Tuning an antibody against arsenate reductase

The starting design is an antibody Fv that sits across helices and loops of its target, arsenate reductase (glutaredoxin) from Bacteroidota, possibly one domain of the full protein. All structures and binding outcomes here come from computation, and none has been measured.

Target: MTGIIIYHNGECSKCRGALEILQEKGIPHDVRWYLSDPLSEHELRALLDKLKMKPSDIIRKGEPVYKDQYEGKELSEEEWLQALLDNPILMERPIVEKGEVAIVARPPEKVLEMI

Starting design: VH: EVQLVESGGGLIQPGGSLRLSCAASGLIIRFKDVSWVRQAPGKGLEWVSVITFEGGTNYADSVKGRFTISRDNSKNTLYLQMNSLRAEDTAVYYCARLMGEDHSWGQGTLVTVSS VL: DIQMTQSPSSLSASVGDRVTITCQASQDIDDDLNWYQQKPGKAPKLLIYDADKLYTGVPSRFSGSGSGTDFTFTISSLQPEDIATYYCQQDDSRPYTFGQGTRLEIK

Here is the predicted structure of the unmutated complex.
């Protein structure tokens, strides 16, 4: 059994939808509440590797902190990684991880690709 | 096909109590987040409460402490217990599935709070 | 709470016109935005979910766009049966708040 980890904020409809699918199908999973239990640099790099995405690919650009601190700046991907570490709210969600693969589950039905 | 049927509305004096019911078919409420939404006459839609598939509950500030959402999974029925009713609680109350492919609204039940 | 500000609050248009309604969220809601149509005496009907996806059975003249905080709902060619009040609603964070509504009338 390779465990599923879902990274979510607990309230967004995509997060709720992904959880409903996993629960209704009886799929074992763990939940990472990444806003209250933020990812370390090591964890975030590993997650990005599994996603096959750059830090800039998962930035939520509508957040006030993005507009106040980052909009209009040319940052390297290492600087975007630091932005995510400093501001977990910037990270896109939900993210579903299983083994060496991860996906952004938007729409929630994408979790079915992991099982 | 999903059907949600509300009942229990009526005329009640301020300070009174009422319990609304929502009978569901085509949807198993044990596996789904299900909500109450209300609409005062001539006004917009106001989200009231949700019960999550885990049994967690959440309320709009306007009803917190006075209203209680609950369900009976064996009857596939959602409830809203409304206590300490006020004139501003006068509205059509809808039970609704607000996300996913099974998005659905009932036809509503009218609650009138008036002396 | 996330405030949803709709514009305009009412509008009149002729059959065949392109109609645009906007919705602004007070914080980032990604694409977690729904558009509803409500006719008098009826429950709301979902038209658009996830900001830009057409719900099953909804005519293709309806569309949505946007992400983050700024969203647009469009009727490409207004029909007489489209007279209704339209609501946006965010489902990113509880409470899942609605815009105040846009009443659409035919000239």
């Amino acid at each position: 059994m390779t465990g599923i980890i879902i990274y979510h904020n607990g309230e967004c409809s995509k997060c709720r939808g992904a959880l409903e699918i996993l629960q209704e199908k009886g799929i074992p999973h763990d939940v990472r509440w990444y806003l209250s239990d933020p990812l370390s640099e090591h964890e975030l790099r590993a997650l990005l590797d599994k996603l096959k995405m750059k830090p800039s690919d998962i930035i939520r650009k509508g957040e006030p902190v993005y507009k106040d601190q980052y909009e209009g700046k040319e940052l390297s991907e290492e600087e975007w990684l630091q932005a995510l570490l400093d501001n977990p709210i910037l990270m896109e969600r939900p993210i579903v991880e299983k083994g060496e693969v991860a996906i952004v589950a938007r729409p929630p039905e994408k979790v079915l690709e992991m099982i | 096909e999903v059907q949600l049927v509300e009942s229990g509305g009526g005329l009640i004096q301020p300070g009174g109590s009422l319990r609304l019911s929502c009978a569901a078919s085509g949807l198993i409420i044990r596996f789904k987040d299900v909500s109450w939404v209300r609409q005062a006459p001539g006004k917009g839609l106001e989200w009231v409460s949700v019960i999550t598939f885990e049994g967690g509950t959440n309320y709009a500030d306007s009803v917190k402490g006075r209203f209680t959402i609950s369900r009976d999974n064996s009857k596939n029925t959602l409830y809203l217990q409304m206590n300490s009713l006020r004139a501003e609680d006068t509205a059509v109350y809808y039970c609704a599935r607000l996300m996913g492919e099974d998005h659905s609204w009932g036809q509503g039940t009218l609650v009138t709070v008036s002396s | 709470d996330i405030q949803m500000t709709q514009s305009p609050s009412s509008l009149s248009a002729s059959v065949g016109d392109r109609v645009t309604i906007t919705c602004q969220a007070s914080q980032d809601i990604d694409d977690d935005l729904n558009w509803y149509q409500q006719k008098p005496g009826k429950a709301p009907k979902l038209l658009i979910y996830d900001a830009d996806k057409l719900y099953t059975g909804v005519p293709s003249r309806f569309s949505g766009s946007g992400s983050g905080t700024d969203f647009t709902f469009t009727i490409s060619s207004l029909q007489p049966e489209d007279i209704a009040t339209y609501y946006c609603q965010q489902d990113d964070s509880r409470p899942y708040t609605f815009g105040q509504g846009t009443r659409l009338e035919i000239k």

Heavy and light chain residues carry H: and L:, target residues have no prefix, and numbering runs sequentially along each chain. The heavy chain lies along the helix bearing R16, E20 and E24, while light chain aspartates meet a basic patch around K14, R60 and R106. Each variant is compared with the parent, the best design so far.

Problem: What does H:F31Y + H:K32N + H:D33W do in CDR-H1?

Solution: It is predicted to be strongly deleterious. The original residues touch E24 and form salt bridges with E24 and R16. Losing both charges while adding bulk may be responsible, but the variant cannot be placed reliably, so its contacts are unknown.

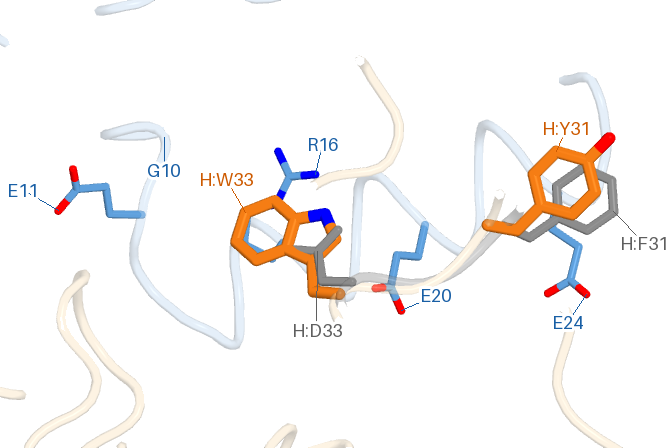
H:D33W and H:F31Y overlaid on the parent's pose near R16, E20 and E24, with old side chains gray, new ones orange and target residues blue. Dashes in these pictures mark polar contacts in a single prediction; the description keeps to bonds found in a majority of the models.

Problem: How does H:D33E + H:E101L + L:K53Y fare?

Solution: The trio is predicted to be beneficial and becomes the parent. H:E33 keeps the R16 salt bridge. In CDR-H3, H:L101 rests against E109, where glutamate faced a like charge. In CDR-L2, L:Y53 gains contact with P107, and nearby L:Y49 engages P107 and E109. Less repulsion and better packing probably outweigh losses such as the H:E54 bridge to R16.

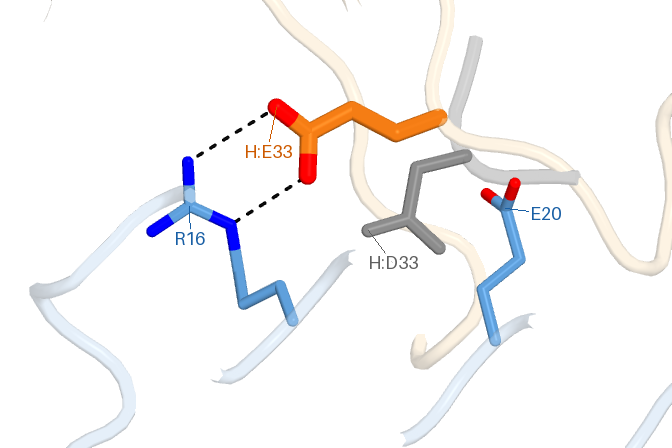
H:D33E with R16 and E20.

Problem: What follows from H:L101K + L:Y49N + L:Y96V?

Solution: The predicted effect is strongly deleterious. H:K101 touches E109 without forming a salt bridge. Framework residue L:N49 loses tyrosine's hold on P107 and E109, and L:V96 in CDR-L3 loses a hydrogen bond to R16. Both replacements seem too short to reach.

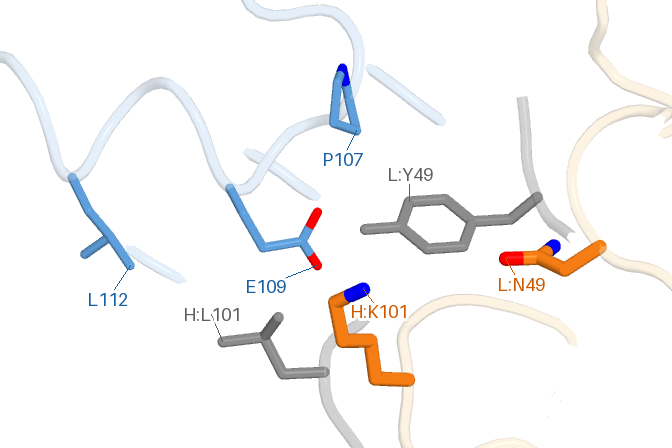
L:Y49N and H:L101K near P107, E109 and L112.

Problem: What about L:D30Q + L:Y49R + L:D50E?

Solution: This set is predicted to be strongly deleterious. L:Q30 in CDR-L1 trades the R106 salt bridge for hydrogen bonds to R60 and E92. L:R49 pairs with E109 but leaves P107, while L:E50 preserves aspartate's contacts. The new bonds apparently cannot replace the lost charge and aromatic ring.

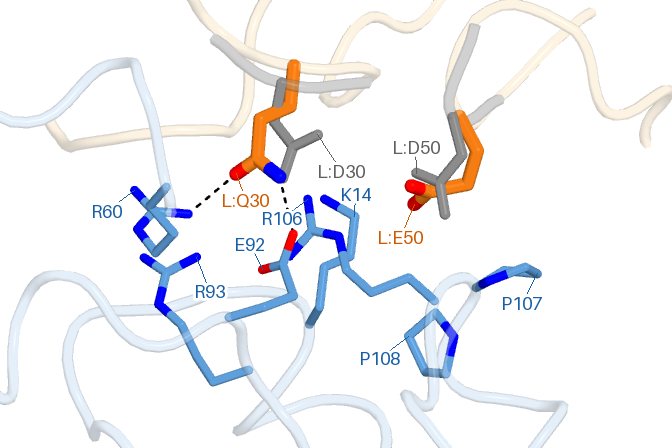
L:D50E and L:D30Q among K14, R60, E92, R106 and P107.

Problem: How does H:G56S + L:D91H compare?

Solution: The pair is predicted to be beneficial and is carried forward. In CDR-L3, L:H91 gives up a salt bridge to K14 but adds a side-chain hydrogen bond and packing at S13. That closer fit may explain the gain, though H:S56, which makes no lasting contact, could act indirectly.

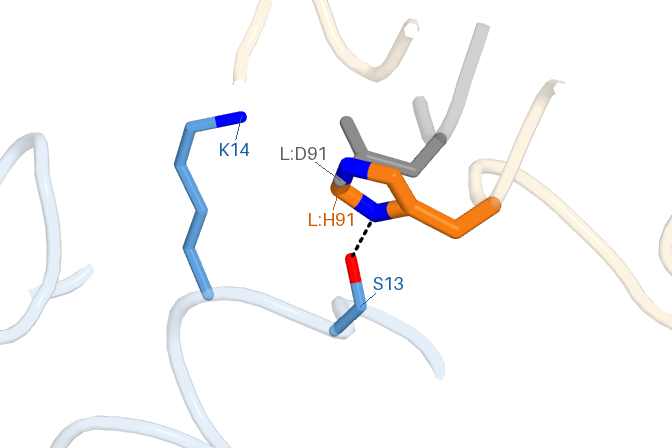
L:D91H beside S13 and K14.

Problem: What happens with H:F53S + L:D31V + L:Y49F?

Solution: The outcome is predicted to be strongly deleterious. In CDR-H2, H:F53 lies across R16, L19, E20 and Q23, a surface serine only grazes. L:V31 cannot form salt bridges with K14 and R106. L:F49, lacking the hydroxyl that bonds to E109, loses steady contact altogether. Any of these could contribute.

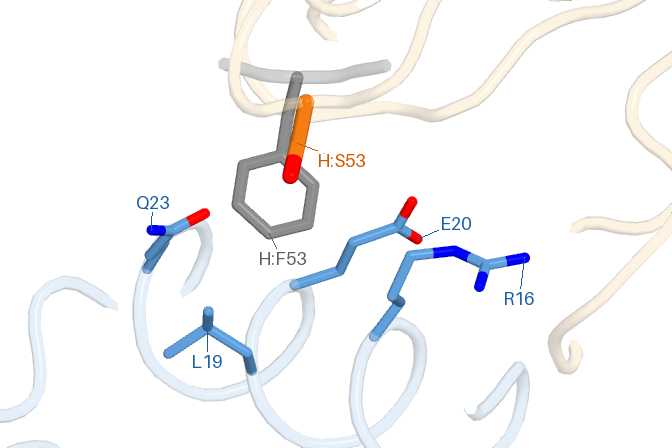
H:F53S with R16, L19, E20 and Q23.

Problem: Where does H:G100L + L:D28Y + L:D32S lead?

Solution: It is predicted to be strongly deleterious. H:L100 reaches E109 and L:Y28 touches G62, but the L:D28 bridge to K67 disappears, and L:S32 keeps only a hydrogen bond to K14. Removing acids from this basic surface is a plausible cost, as is stiffening CDR-H3 by replacing glycine.

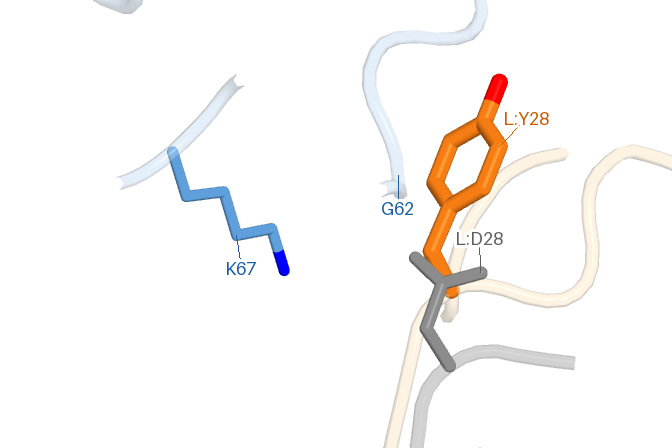
L:D28Y near G62 and K67.

Problem: What is the effect of H:K32H + H:M99Q?

Solution: The prediction is deleterious. H:H32 hydrogen-bonds to E20 and E24 but loses lysine's salt bridge with E24. In CDR-H3, H:Q99 merely brushes the helix where methionine leans on R16. Polar contacts seem a weak exchange for charge pairing and nonpolar packing.

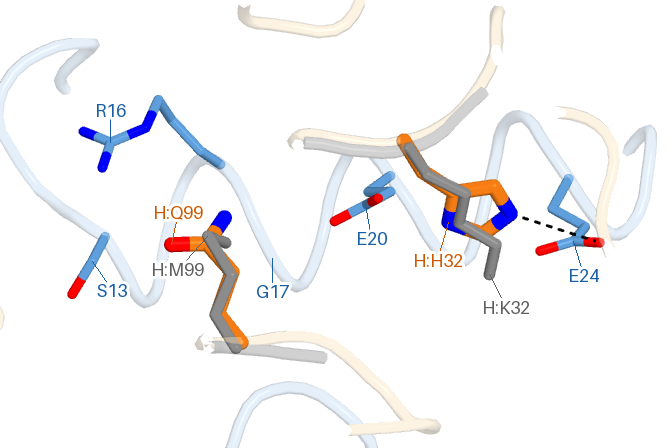
H:K32H and H:M99Q along R16, E20 and E24.

Problem: How does the target take H:F53T + H:N58Y in CDR-H2?

Solution: The pair is predicted to be deleterious. H:T53 loses all of phenylalanine's contacts from R16 to Q23, probably because it is too small. H:Y58, like the asparagine before it, offers no consistent contact in return.

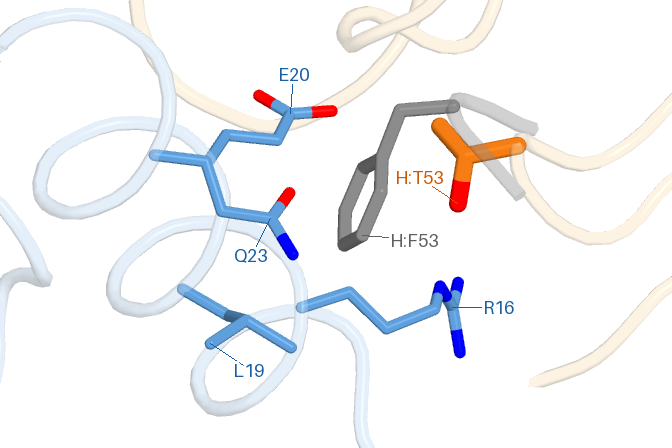
H:F53T with R16, L19, E20 and Q23.

Problem: What comes of L:D31T + L:R94K?

Solution: The change is predicted to be neutral, so the parent stays. L:T31 replaces salt bridges to K14 and R106 with a hydrogen bond to K14, and L:K94 still puts positive charge near R16. Neighbouring aspartates may make this particular acid dispensable.

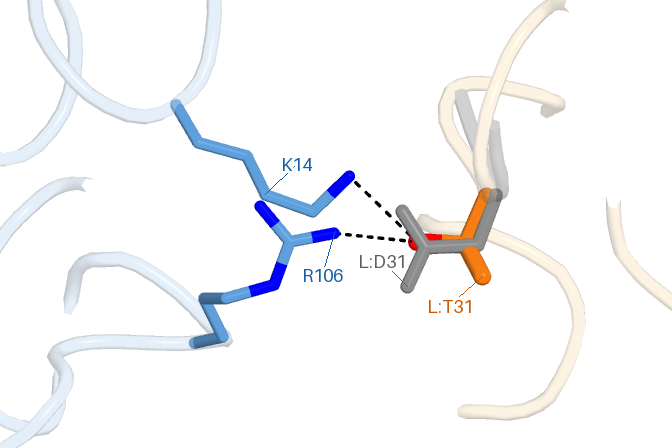
L:D31T beside K14 and R106.

Problem: How about H:I28R + H:F53Y + H:G100R?

Solution: This variant is predicted to be strongly deleterious. H:R28 gains a salt bridge to E24, and H:R100 gains one to E109 while touching P107. However, H:Y53 loses R16, L:Y49 loses P107 and L:D30 loses R93. The added bulk may disturb the existing fit.

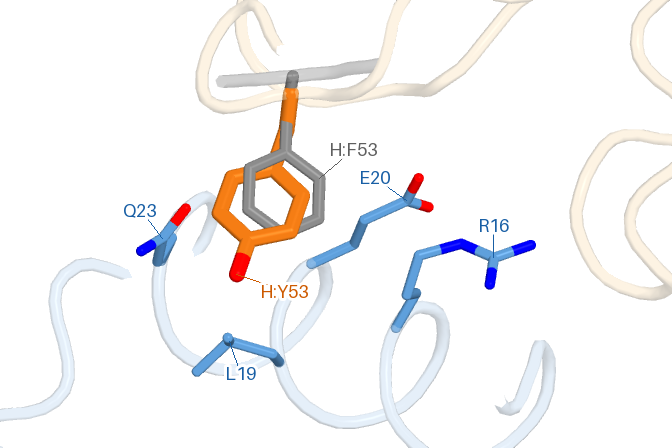
H:F53Y with R16, L19, E20 and Q23.

Problem: What does H:F53M + L:Y53S + L:Y96Q bring?

Solution: A strongly deleterious effect is predicted. H:M53 retains L19, E20 and Q23 but misses R16. L:S53 no longer reaches P107, and L:Q96 loses the hydrogen bond to R16. Broad aromatic rings appear to suit these surfaces better, though the individual costs cannot be separated.

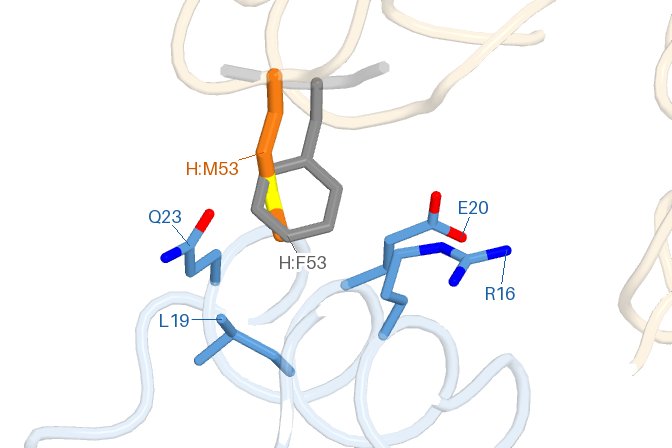
H:F53M with R16, L19, E20 and Q23.

Problem: What results from H:V34M + L:D92Y + L:R94F?

Solution: The combination is predicted to be beneficial and becomes the parent. L:F94 in CDR-L3 lies against R16, replacing a repelling charge with a ring well suited to arginine. That is the likeliest explanation, since L:Y92 only skims E11, R60 and E63, and H:M34 stays off the target.

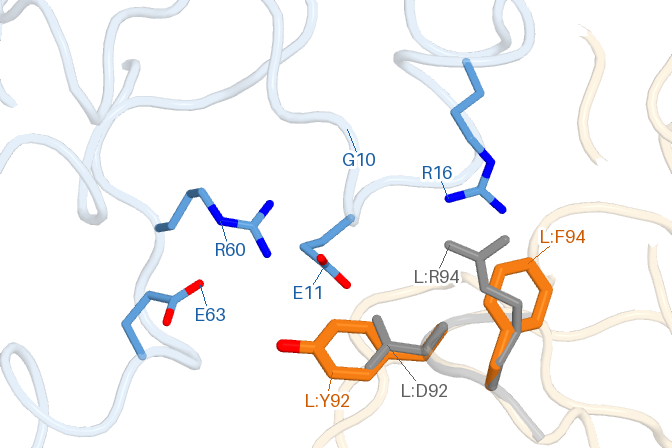
L:R94F and L:D92Y near E11, R16, R60 and E63.

Problem: How does H:R97T + H:M99K + L:H91N perform?

Solution: It is predicted to be deleterious. H:T97 drops the CDR-H3 salt bridge to E20. H:K99 hydrogen-bonds to S13 but sets a positive charge beside R16, where methionine fits snugly. L:N91 keeps only its backbone bond to S13. Each could weaken the hold on the helix.

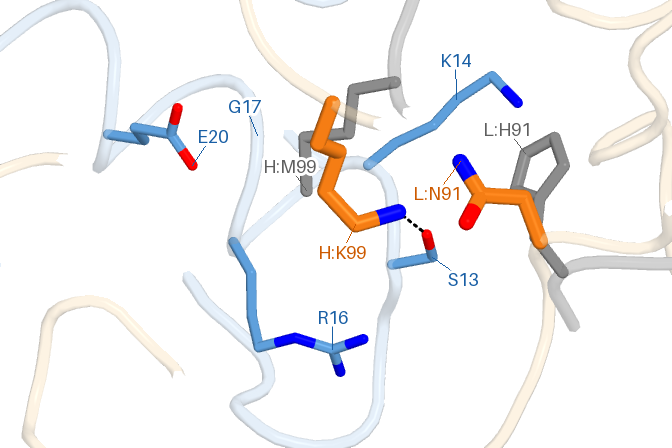
H:M99K and L:H91N near S13, R16 and E20.

Problem: What about H:E54P + H:R97K + L:D30E?

Solution: The predicted result is neutral, leaving the parent in place. H:K97 preserves the E20 bridge, and L:E30 keeps R60 and R106 while adding R93. H:P54 gives up only faint contacts, though neighbouring H:F53 slips off L19 and E20. Gains and losses may cancel.

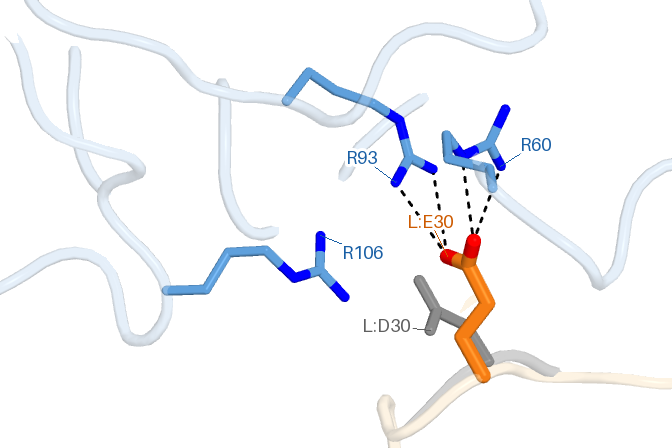
L:D30E among R60, R93 and R106.

Problem: What happens with H:M99F + L:D30E + L:F94R?

Solution: This set is predicted to be deleterious. H:F99 touches S13 instead of R16, G17 and E20, and L:R94 restores the like charge near R16. L:E30 makes the same bridges as in the preceding neutral variant, which points toward the other two substitutions.

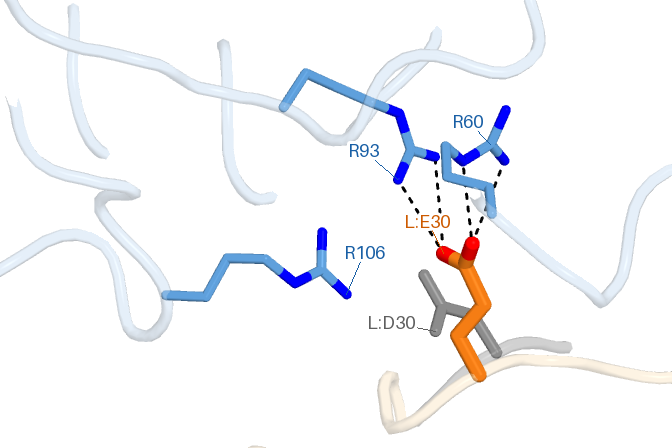
L:D30E with R60, R93 and R106.

Problem: What does H:K32D + L:D50N do?

Solution: The pair is predicted to be strongly deleterious. H:D32 breaks the E24 salt bridge and brings negative charge close to E20 and E24, while H:R97 switches from E20 to E24. L:N50 in CDR-L2 still touches K14 but loses its bridge. Poorer charge matching is the likely cause.

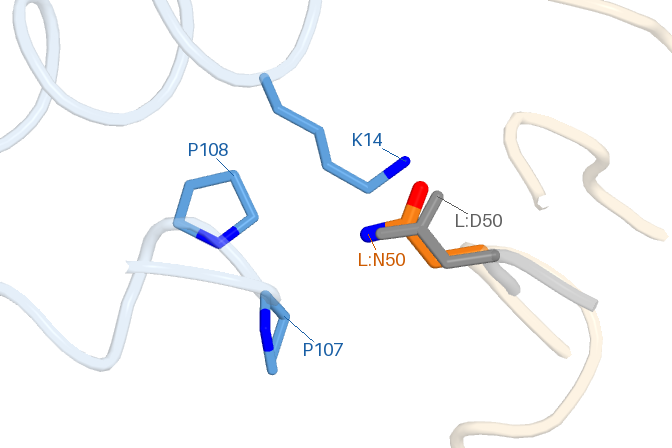
L:D50N near K14, P107 and P108.

Problem: How does H:T52L + L:D52T compare?

Solution: It is predicted to be neutral and is not kept. H:L52 in CDR-H2 makes firmer contact with R16 than threonine does, without an evident payoff. L:T52, like the aspartate it replaces, has no stable partner on the target.

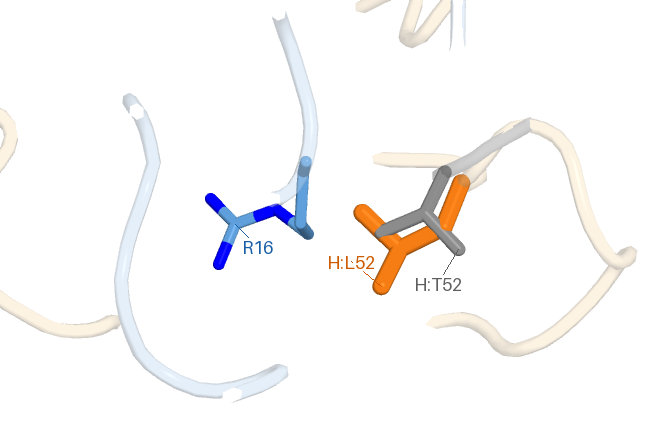
H:T52L beside R16.

The best design overall carries H:D33E + H:V34M + H:G56S + H:E101L + L:K53Y + L:D91H + L:D92Y + L:R94F. It has a confidently modelled interface and is predicted to bind far better than the start.

Final design: VH: EVQLVESGGGLIQPGGSLRLSCAASGLIIRFKEMSWVRQAPGKGLEWVSVITFEGSTNYADSVKGRFTISRDNSKNTLYLQMNSLRAEDTAVYYCARLMGLDHSWGQGTLVTVSS VL: DIQMTQSPSSLSASVGDRVTITCQASQDIDDDLNWYQQKPGKAPKLLIYDADYLYTGVPSRFSGSGSGTDFTFTISSLQPEDIATYYCQQHYSFPYTFGQGTRLEIK

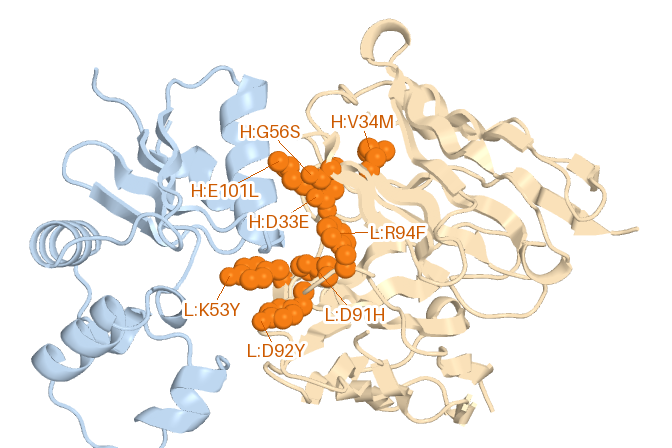
The final complex, with the target pale blue, the binder pale orange and side chains that differ from the start as orange spheres.

What does this target want? Because substitutions came in groups, the lessons for single positions are inferences. The predictions favor matched charges: H:K32 facing E24, a base at H:97 facing E20, H:E33 facing R16, and acids at L:28, L:30, L:32 and L:50 for K67, R60, R106 and K14. L:D31 appears more negotiable.

They also favor uncharged side chains that fit closely: H:F53, H:M99, L:F94 and L:Y96 around R16, L:H91 at S13, L:Y49 and L:Y53 over P107, and leucine at H:101. They argue against positive charge beside R16, negative charge at H:32 or H:101, shrinking the contacting aromatics, and replacing H:G100 with a bulky residue, even one that adds a salt bridge.